Designing a binder for a DUF2513 domain-containing protein

How does a small helical protein hold on to a surface that is mostly strand edge, backbone and charge? The target here is a DUF2513 domain-containing protein from Gammaproteobacteria. Its site offers few greasy footholds, chiefly Phe49 and Trp82. Around them lie polar Thr43 and Asp44, the flexible glycines Gly47 and Gly48, an acidic Glu40, and basic Lys77 and Arg85. A binder must therefore satisfy polar groups as well as bury side chains. Every structure here, and every gain, loss or tie, is a computer's estimate, not a laboratory measurement.

Target sequence: MSDNIKKFDELVARIFEKLYSEFPKQVVLNPCELMDCEGEPSTDCAGGFIDPLSKEENEFFSYTLSWLYESGYLIGKFGGAWNSRMTLSLQGLQLLKSVPSSVESNETLGEQLKDAVKKGSKESAANLVREALNANNIMNLLASVFN

Starting binder: SNFEELARGMPFETNGGYQWMRAVQRDVRRILRDVERGRMSPAEGREYLRNLADRSDELAEADRRANTPEYPLSEDIADLRELARLLRRLAAEL

Backbone model:
Amino acid sequence: MSDNIKKFDELVARIFEKLYSEFPKQVVLNPCELMDCEGEPSTDCAGGFIDPLSKEENEFFSYTLSWLYESGYLIGKFGGAWNSRMTLSLQGLQLLKSVPSSVESNETLGEQLKDAVKKGSKESAANLVREALNANNIMNLLASVFN
Amino acid sequence: SNFEELARGMPFETNGGYQWMRAVQRDVRRILRDVERGRMSPAEGREYLRNLADRSDELAEADRRANTPEYPLSEDIADLRELARLLRRLAAEL
């Protein structure tokens, strides 16, 4: 799997977990927290904002968030990496309240993401997102074939 | 102080200016400490605090222009304006 797609799935998992855990509050997202980047925003004596992210990190977070927003998973204020305030849309909440295809678990996707993020398992969290998005696409395909 | 109550009591996760306000909160504590310890003059501290207030007002104005019924920002604007007011009060007290 492409490295950028793996990174995307990992970040989506962190965003979904955060918003699921805080639902229905609108959350001001922190890209350093969500991407495990070192540093904190700060100011200079002229009143400027000092961004702890590299340009590449800022853009990756902003593009990932924009994709989630445009795909209908999130609602709120899109303001790039540092000024976005989001919560789950109906579609996003329904996805996270679903139970993944494993029949031995009664935990929702949202609860499984919470556990994976708490354990620091980026691979497990990314796999959960990938499987959920694939399952949703398969369900849509099956619905179109049989209806 | 009103600033400390502002920082403690605000639902920062819901405000559009949250990360700015967190950065300002940390740096205000540092500014006050540096002035107390003589690492920064009171005049330098006042100017720094005023510049942060001016920037907070600029962010509030940007939110005012972006404010729509679909994406209401009235609380975000109010929080940033209050922050600017508190920063100017702190500057005046230095």
């Amino acid at each position: 799997m492409s490295d950028n797609i793996k990174k995307f799935d990992e970040l989506v998992a962190r965003i979904f977990e955060k918003l699921y855990s805080e639902f229905p509050k609108q959350v001001v997202l922190n890209p350093c927290e969500l991407m495990d980047c070192e540093g904190e925003p700060s100011t200079d004596c002229a009143g400027g904002f000092i961004d702890p992210l590299s340009k590449e990190e800022n853009e990756f977070f902003s593009y990932t968030l924009s994709w989630l927003y445009e795909s209908g998973y999130l609602i709120g204020k899109f303001g790039g990496a540092w000024n976005s305030r989001m919560t789950l849309s109906l579609q996003g909440l329904q996805l996270l309240k679903s139970v993944p295809s494993s029949v031995e678990s009664n935990e929702t996707l949202g609860e499984q993401l919470k556990d994976a993020v708490k354990k620091g398992s980026k691979e497990s969290a990314a796999n959960l997102v990938r499987e959920a998005l694939n399952a949703n696409n398969i369900m849509n395909l099956l619905a179109s074939v049989f209806n | 102080s009103n600033f400390e109550e502002l920082a403690r009591g605000m639902p920062f996760e819901t405000n559009g200016g949250y990360q700015w306000m967190r950065a300002v909160q940390r740096d205000v504590r540092r500014i006050l400490r540096d002035v107390e310890r003589g690492r920064m003059s009171p005049a330098e501290g006042r100017e720094y605090l005023r510049n942060l207030a001016d920037r907070s007002d600029e962010l509030a104005e940007a939110d005012r222009r972006a404010n729509t019924p679909e994406y209401p920002l009235s609380e975000d604007i109010a929080d940033l304006r209050e922050l600017a007011r508190l920063l100017r009060r702190l500057a005046a007290e230095l």

In the starting model, the binder's second helix lays Trp20 against the target's Thr43 and Phe49, while Arg26 pairs with Glu40. Its third helix brings Tyr48, Asn51 and Leu52 to the stretch from Thr43 to Ala46. Asp63 and Asp76 face the target's basic residues. This design is the first parent sequence; a variant replaces it only when predicted to bind better.

1. Do Y48I and D63E, made together on the third helix, render the binder less effective at binding the target? Yes, far less effective, by prediction. In the parent sequence, Tyr48 hydrogen-bonds to Thr43 and rests on Asp44 and Cys45, while Asp63 forms a salt bridge with Lys77. The model of the variant places neither new residue reliably. Isoleucine cannot hydrogen-bond through its side chain, which may matter here, but the pair leaves the blame unassigned.

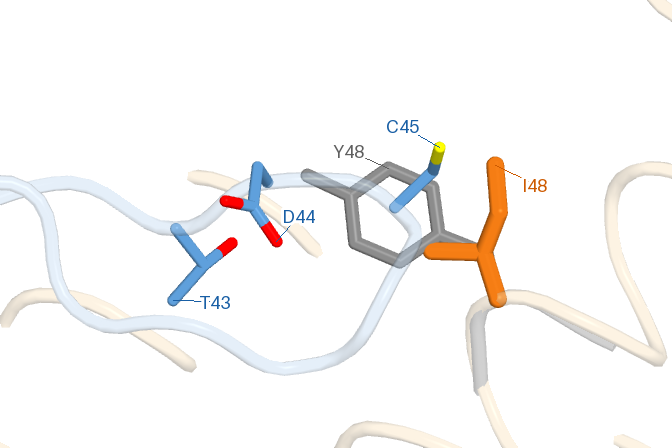
Close-up of Y48I near the target's Thr43, Asp44 and Cys45 (blue), with the old side chain gray, the new one orange, and the variant laid onto the earlier design's pose. Each close-up shows one of several predicted models, with close polar atoms joined by dashes; only those that persist from model to model count as bonds in the text.

2. Is binding impaired by E13A in a loop together with W20Y on the second helix? Yes, the prediction is of severe impairment. Glu13 has no steady contact to lose, whereas Trp20 lies against Thr43 and Phe49. With tyrosine there, the model loses its certainty about how the binder sits. Tyrosine is smaller and may cover Phe49 less well, though E13A could also contribute.

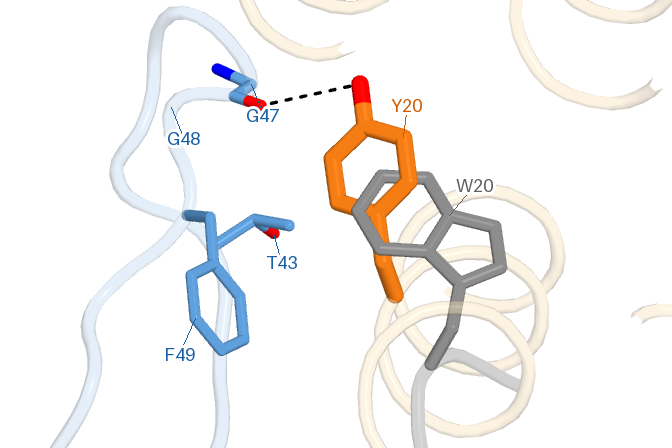
Close-up of W20Y beside the target's Thr43, Gly47, Gly48 and Phe49.

3. I'm sorry to bother you, but could you say whether E13R with P72S, both in loops, is a favourable change for binding the target? No, it is predicted to be strongly unfavourable. Arg13 only grazes Val28 and Arg85 of the target, and Ser72 loses the slight touch that Pro72 had on Arg85. Binder Asn15 does gain a contact with Val28. Bringing a positive arginine near the target's positive Arg85 may be unhelpful, but the two mutations are not separated.

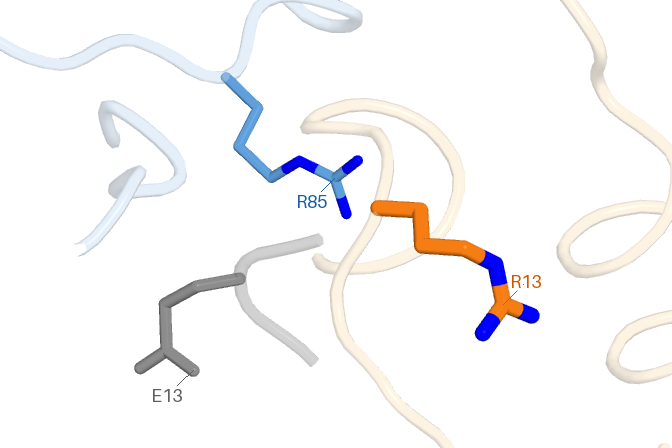
Close-up of E13R near the target's Arg85, with the old binder laid onto the new pose.

4. I'm curious, and would appreciate your insight, about whether L52M, on the third helix, leaves the target bound more firmly than the parent sequence does. No, less firmly, the model predicts. Yet Leu52 sits against the target's Thr43, and so does Met52. Both side chains are nonpolar, and the listed contacts do not explain the loss.

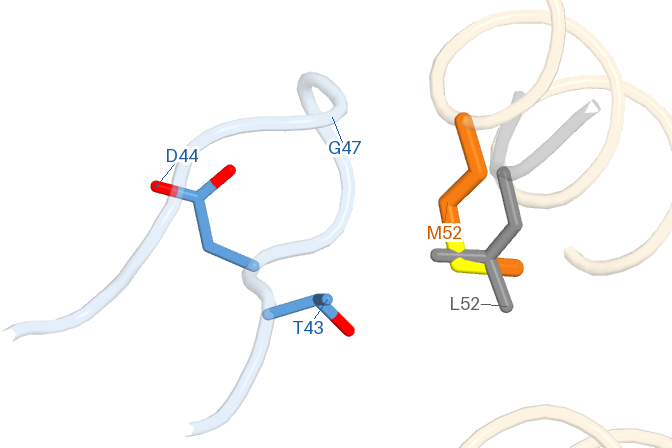
Close-up of L52M near the target's Thr43, Asp44 and Gly47.

5. Do the loop mutations T14S and Y71V render the binder less effective at binding the target? No, more effective, according to the prediction. Residue 14 has no steady contact before or after. At position 71, tyrosine rests on Gly76 of the target, while valine rests on neighbouring Lys77. The smaller side chain may suit this spot, but the pair earns the gain jointly. Both mutations are carried forward into the new parent sequence.

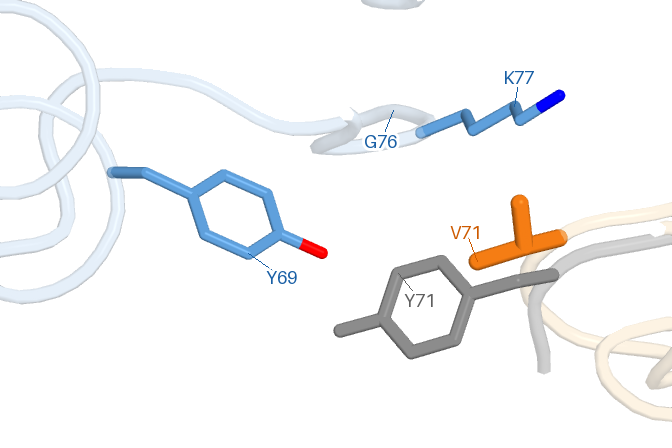
Close-up of Y71V near the target's Tyr69, Gly76 and Lys77.

6. Is binding impaired by Y48L, now tried alone? Yes, and the predicted impairment is large. The parent's Tyr48 hydrogen-bonds to both the backbone and the side chain of Thr43, and lies against Thr43, Asp44 and Cys45. Leucine leaves the model without a dependable placement. It is nonpolar and cannot replace those hydrogen bonds, a likely part of the trouble.

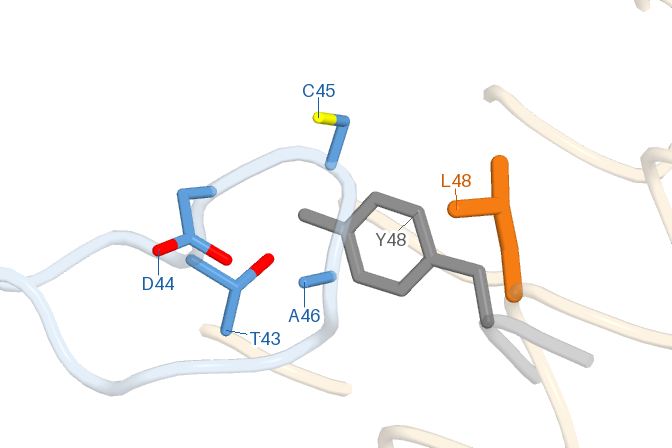
Close-up of Y48L near the target's Thr43, Asp44, Cys45 and Ala46.

7. Could you say, if it is no bother, whether L52Y is a favourable change for binding the target? No, the prediction makes it highly unfavourable. Leu52 is a compact neighbour to Thr43, and once tyrosine takes its place the binder's position becomes uncertain. Tyrosine's bulky ring may simply be too large for the space.

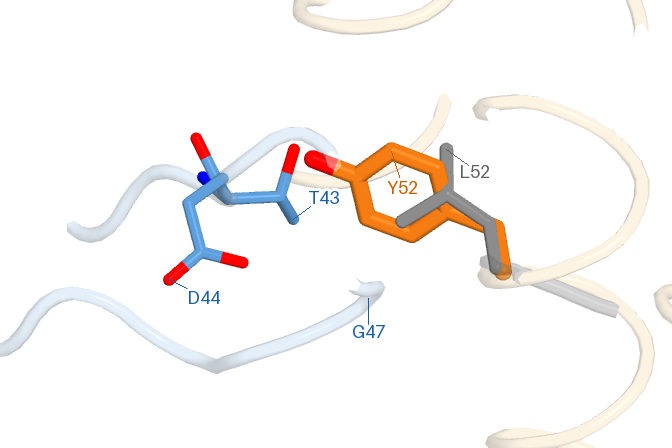
Close-up of L52Y near the target's Thr43, Asp44 and Gly47, with the variant laid onto the earlier design's pose.

8. I wonder, and would value your insight, whether R30Q on the second helix with L73G in a loop leaves the target bound more firmly than the parent sequence does. No, much less firmly, by prediction. Arg30 has only a marginal touch on Thr43, which glutamine loses; Leu73 rests on Lys77, and glycine does not. Elsewhere, Gln19 gives up Val28 and the backbone of Leu29, and Arg26 no longer lies against Glu40. Glycine has no side chain with which to cover Lys77, a plausible factor, though the mutations arrive together.

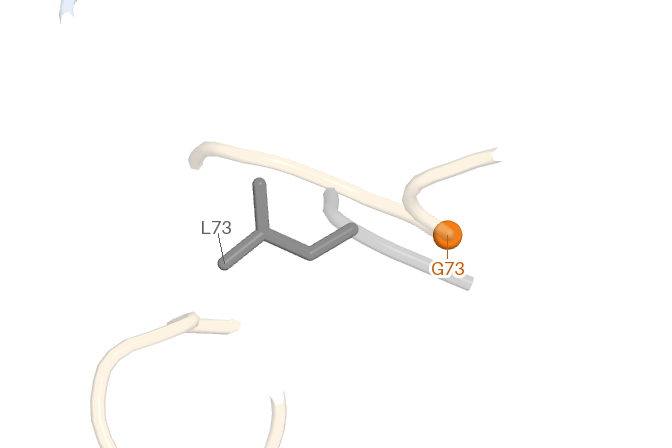
Close-up of L73G, with the old binder laid onto the new pose and no target residue close enough to be drawn.

9. Does R26L, on the second helix, render the binder less effective at binding the target? Yes, it is predicted to be less effective. Arg26 forms a salt bridge with the target's Glu40 and hydrogen-bonds to the backbone of Pro41. Leu26 keeps no steady contact, and Gln19 also loses its hydrogen bond to Leu29's backbone. An uncharged leucine cannot answer the negative charge of Glu40, which probably accounts for some of the loss.

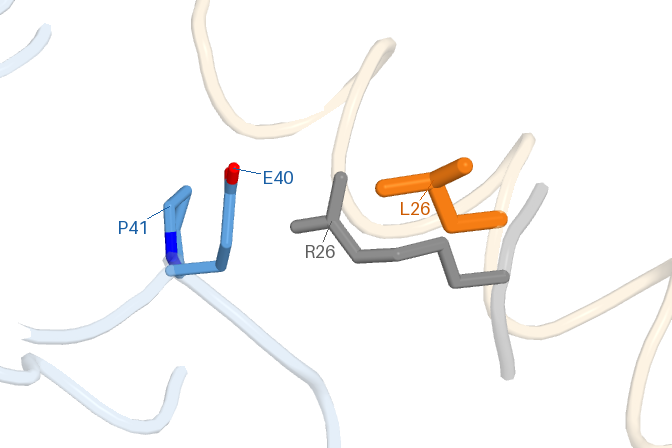
Close-up of R26L near the target's Glu40 and Pro41.

10. Is binding impaired by D27Q on the second helix combined with Y48N on the third? Yes, badly impaired, the model predicts. In the parent sequence Asp27 and Tyr48 both hydrogen-bond to Thr43, its backbone included, so the pair alters two partners of one target residue. Neither replacement is placed with any assurance. Asparagine is polar but lacks tyrosine's aromatic ring, so polarity alone may not suffice at 48; D27Q could equally be at fault.

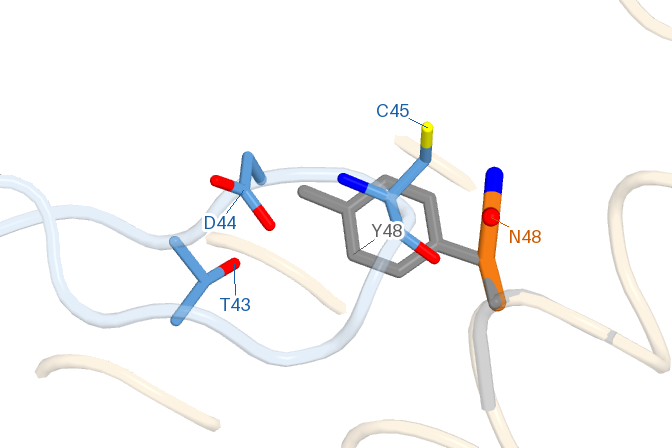
Close-up of Y48N near the target's Thr43, Asp44 and Cys45, with the variant laid onto the earlier design's pose.

11. Might I trouble you to say whether Q19G, on the second helix, is a favourable change for binding the target? Yes, favourable, in the model's estimate. Gln19 lies against Val28 and Trp82 and hydrogen-bonds to the backbone of Leu29. Gly19 gives that up for a backbone-to-backbone hydrogen bond with Trp82. Nearby, Trp20 gains Gly47, Ala23 gains Phe49, and Arg22 takes over from Arg26 the salt bridge with Glu40. Glycine often loosens a helix, but here its small size may allow a closer approach. Q19G is carried forward, joining T14S and Y71V in the parent sequence.

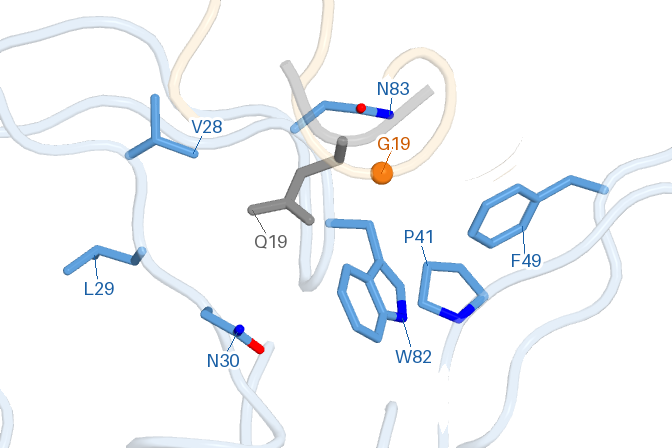
Close-up of Q19G near the target's Val28, Leu29, Asn30, Pro41, Phe49, Trp82 and Asn83.

12. Does L52Y, returning in the company of V71W, leave the target bound more firmly than the parent sequence does? No, far less firmly, by prediction. Leu52 rests on Thr43 and Val71 on Lys77, and the model settles on no clear position for either replacement. Both new side chains are large aromatics, and crowding is a reasonable suspicion. L52Y also fares badly alone in an earlier parent, so V71W cannot be judged from this result.

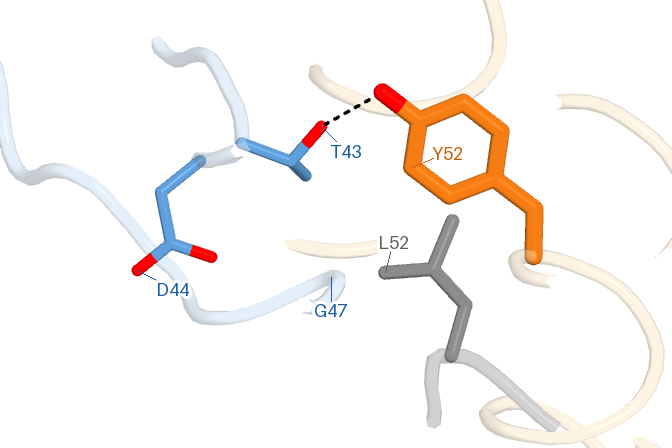
Close-up of L52Y near the target's Thr43, Asp44 and Gly47.

13. Do L52Q and D76E, the latter on the fourth helix, render the binder less effective at binding the target? Yes, far less effective, the prediction says. Gln52 swaps its contact with Thr43 for a hydrogen bond to the backbone of Cys45. Glu76 keeps the salt bridge with Lys77 but loses the one with Arg85. The whole binder shifts: Tyr48 loses its hydrogen bond to Thr43's backbone, and Trp20 trades its packing on Gly47 for a hydrogen bond to that residue's backbone. Perhaps polar glutamine is a poor stand-in for greasy leucine, but D76E shares the responsibility.

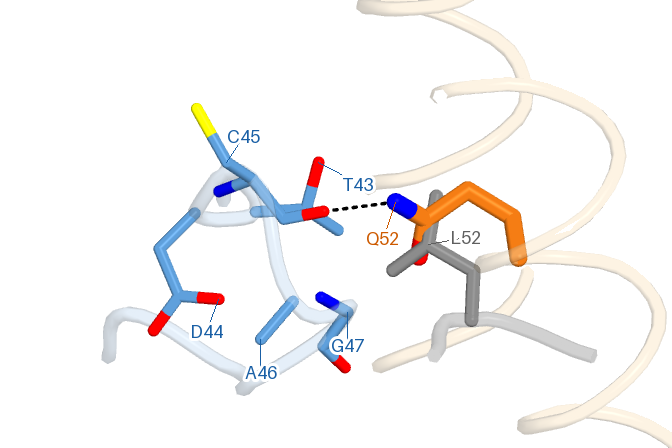
Close-up of L52Q near the target's Thr43, Asp44, Cys45, Ala46 and Gly47.

14. Is binding impaired by R55I, on the third helix? Yes, with a large predicted loss. Arg55 hydrogen-bonds to the backbone of Gly47, and with isoleucine the model no longer settles on a trustworthy arrangement. Isoleucine's side chain cannot form a hydrogen bond, which may leave that stretch of backbone unsatisfied.

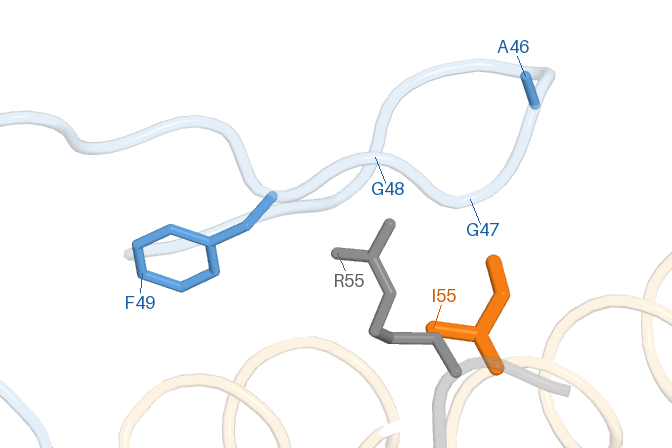
Close-up of R55I near the target's Ala46, Gly47, Gly48 and Phe49.

15. Could I ask whether L52S is a favourable change for binding the target? No, it is predicted to be unfavourable. Ser52 leaves Thr43 and only brushes Gly47. There are compensations: Tyr18 hydrogen-bonds to Lys77, Arg26 regains its salt bridge with Glu40, and Tyr48 touches Thr43. Against these, Tyr18 leaves Val28, Ala23 leaves Phe49, and Asp27 leaves Ser42. Serine is small and polar, so it probably fills less of the space that leucine covers.

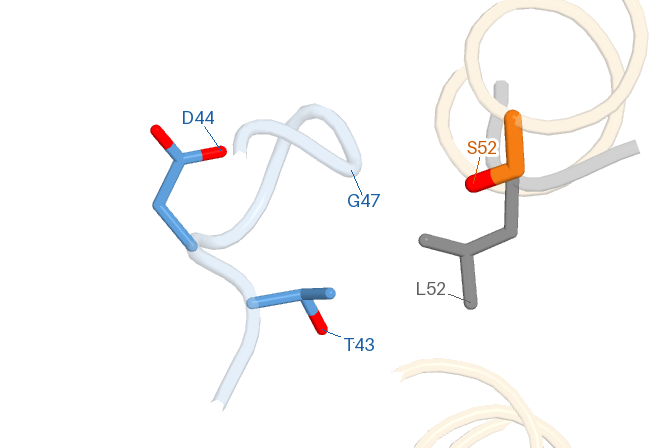
Close-up of L52S near the target's Thr43, Asp44 and Gly47.

16. I'm curious, and would be glad of your view, about whether Y48F leaves the target bound more firmly than the parent sequence does. No, less firmly, in the prediction. This variant is instructive because phenylalanine is tyrosine without its hydroxyl. Phe48 still lies against Asp44 and Cys45, and Asp27 even gains packing on Thr43, but residue 48's hydrogen bonds to Thr43 disappear. The ring alone seems not to be enough.

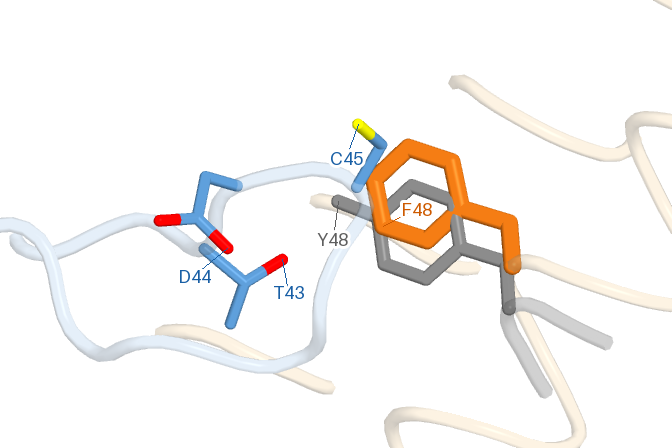
Close-up of Y48F near the target's Thr43, Asp44 and Cys45.

17. Do G19Q and V71Y, which restore the starting residues at both positions, render the binder less effective at binding the target? Yes, far less effective, by prediction. Gln19 rests on Trp82 but loses the backbone hydrogen bond. Tyr71 touches Gly76 and Lys77 and hydrogen-bonds to Lys77's backbone. Arg26 replaces Arg22 in the salt bridge with Glu40, and Ala23 leaves Phe49. Bulk at position 19 may hinder the close backbone approach, although V71Y may also contribute. New contacts at 71 evidently do not rescue the pair.

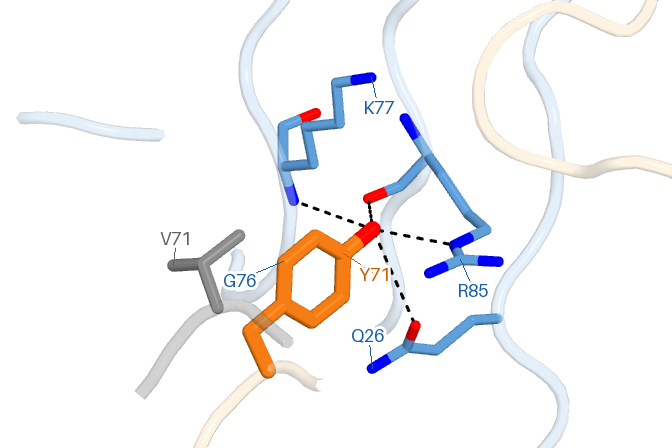
Close-up of V71Y near the target's Gln26, Gly76, Lys77 and Arg85.

The best design overall is therefore the parent sequence carrying T14S, Q19G and Y71V, predicted to bind far better than the starting binder.

Final binder: SNFEELARGMPFESNGGYGWMRAVQRDVRRILRDVERGRMSPAEGREYLRNLADRSDELAEADRRANTPEVPLSEDIADLRELARLLRRLAAEL

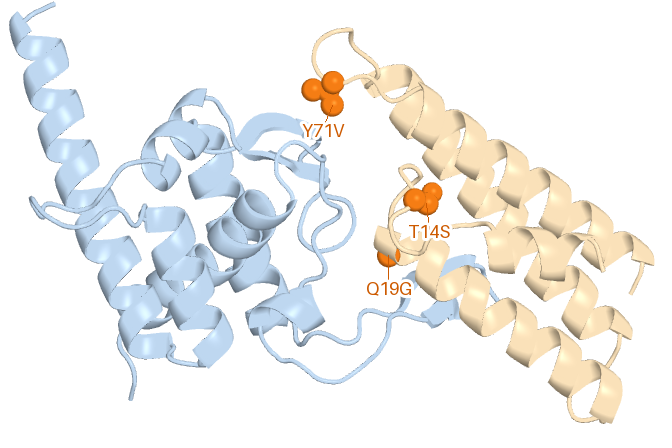
The whole final complex, with the target pale blue, the binder pale orange, and the side chains that differ from the start shown as orange spheres.

What, then, does this target want from a binder? The predictions favor a third helix that meets the stretch from Thr43 to Gly47 with specific side chains. Position 48 wants tyrosine, ring and hydroxyl together: phenylalanine and leucine each lose ground alone, and isoleucine and asparagine do so in pairs. Position 52 wants leucine; methionine, serine and tyrosine are each predicted to be worse, and glutamine does poorly alongside D76E. Position 55 wants a side chain that can hydrogen-bond to Gly47's backbone, as arginine does and isoleucine cannot.

On the second helix, a positive charge at 26 suits Glu40, with Arg22 able to share that work. Glycine is favored over glutamine at 19, where it brings the backbone to Trp82. Tryptophan at 20 and aspartate at 27 look worth keeping, though their replacements are tested only in company. The same caution covers the acids at 63 and 76, which face Lys77 and Arg85, and leucine at 73. At 71, valine appears in the favored designs and large aromatics do not, but no variant isolates it. Above all, the predictions advise against trading a side chain that hydrogen-bonds to this strand edge for one that is merely greasy, and against adding bulk where the fit is already close.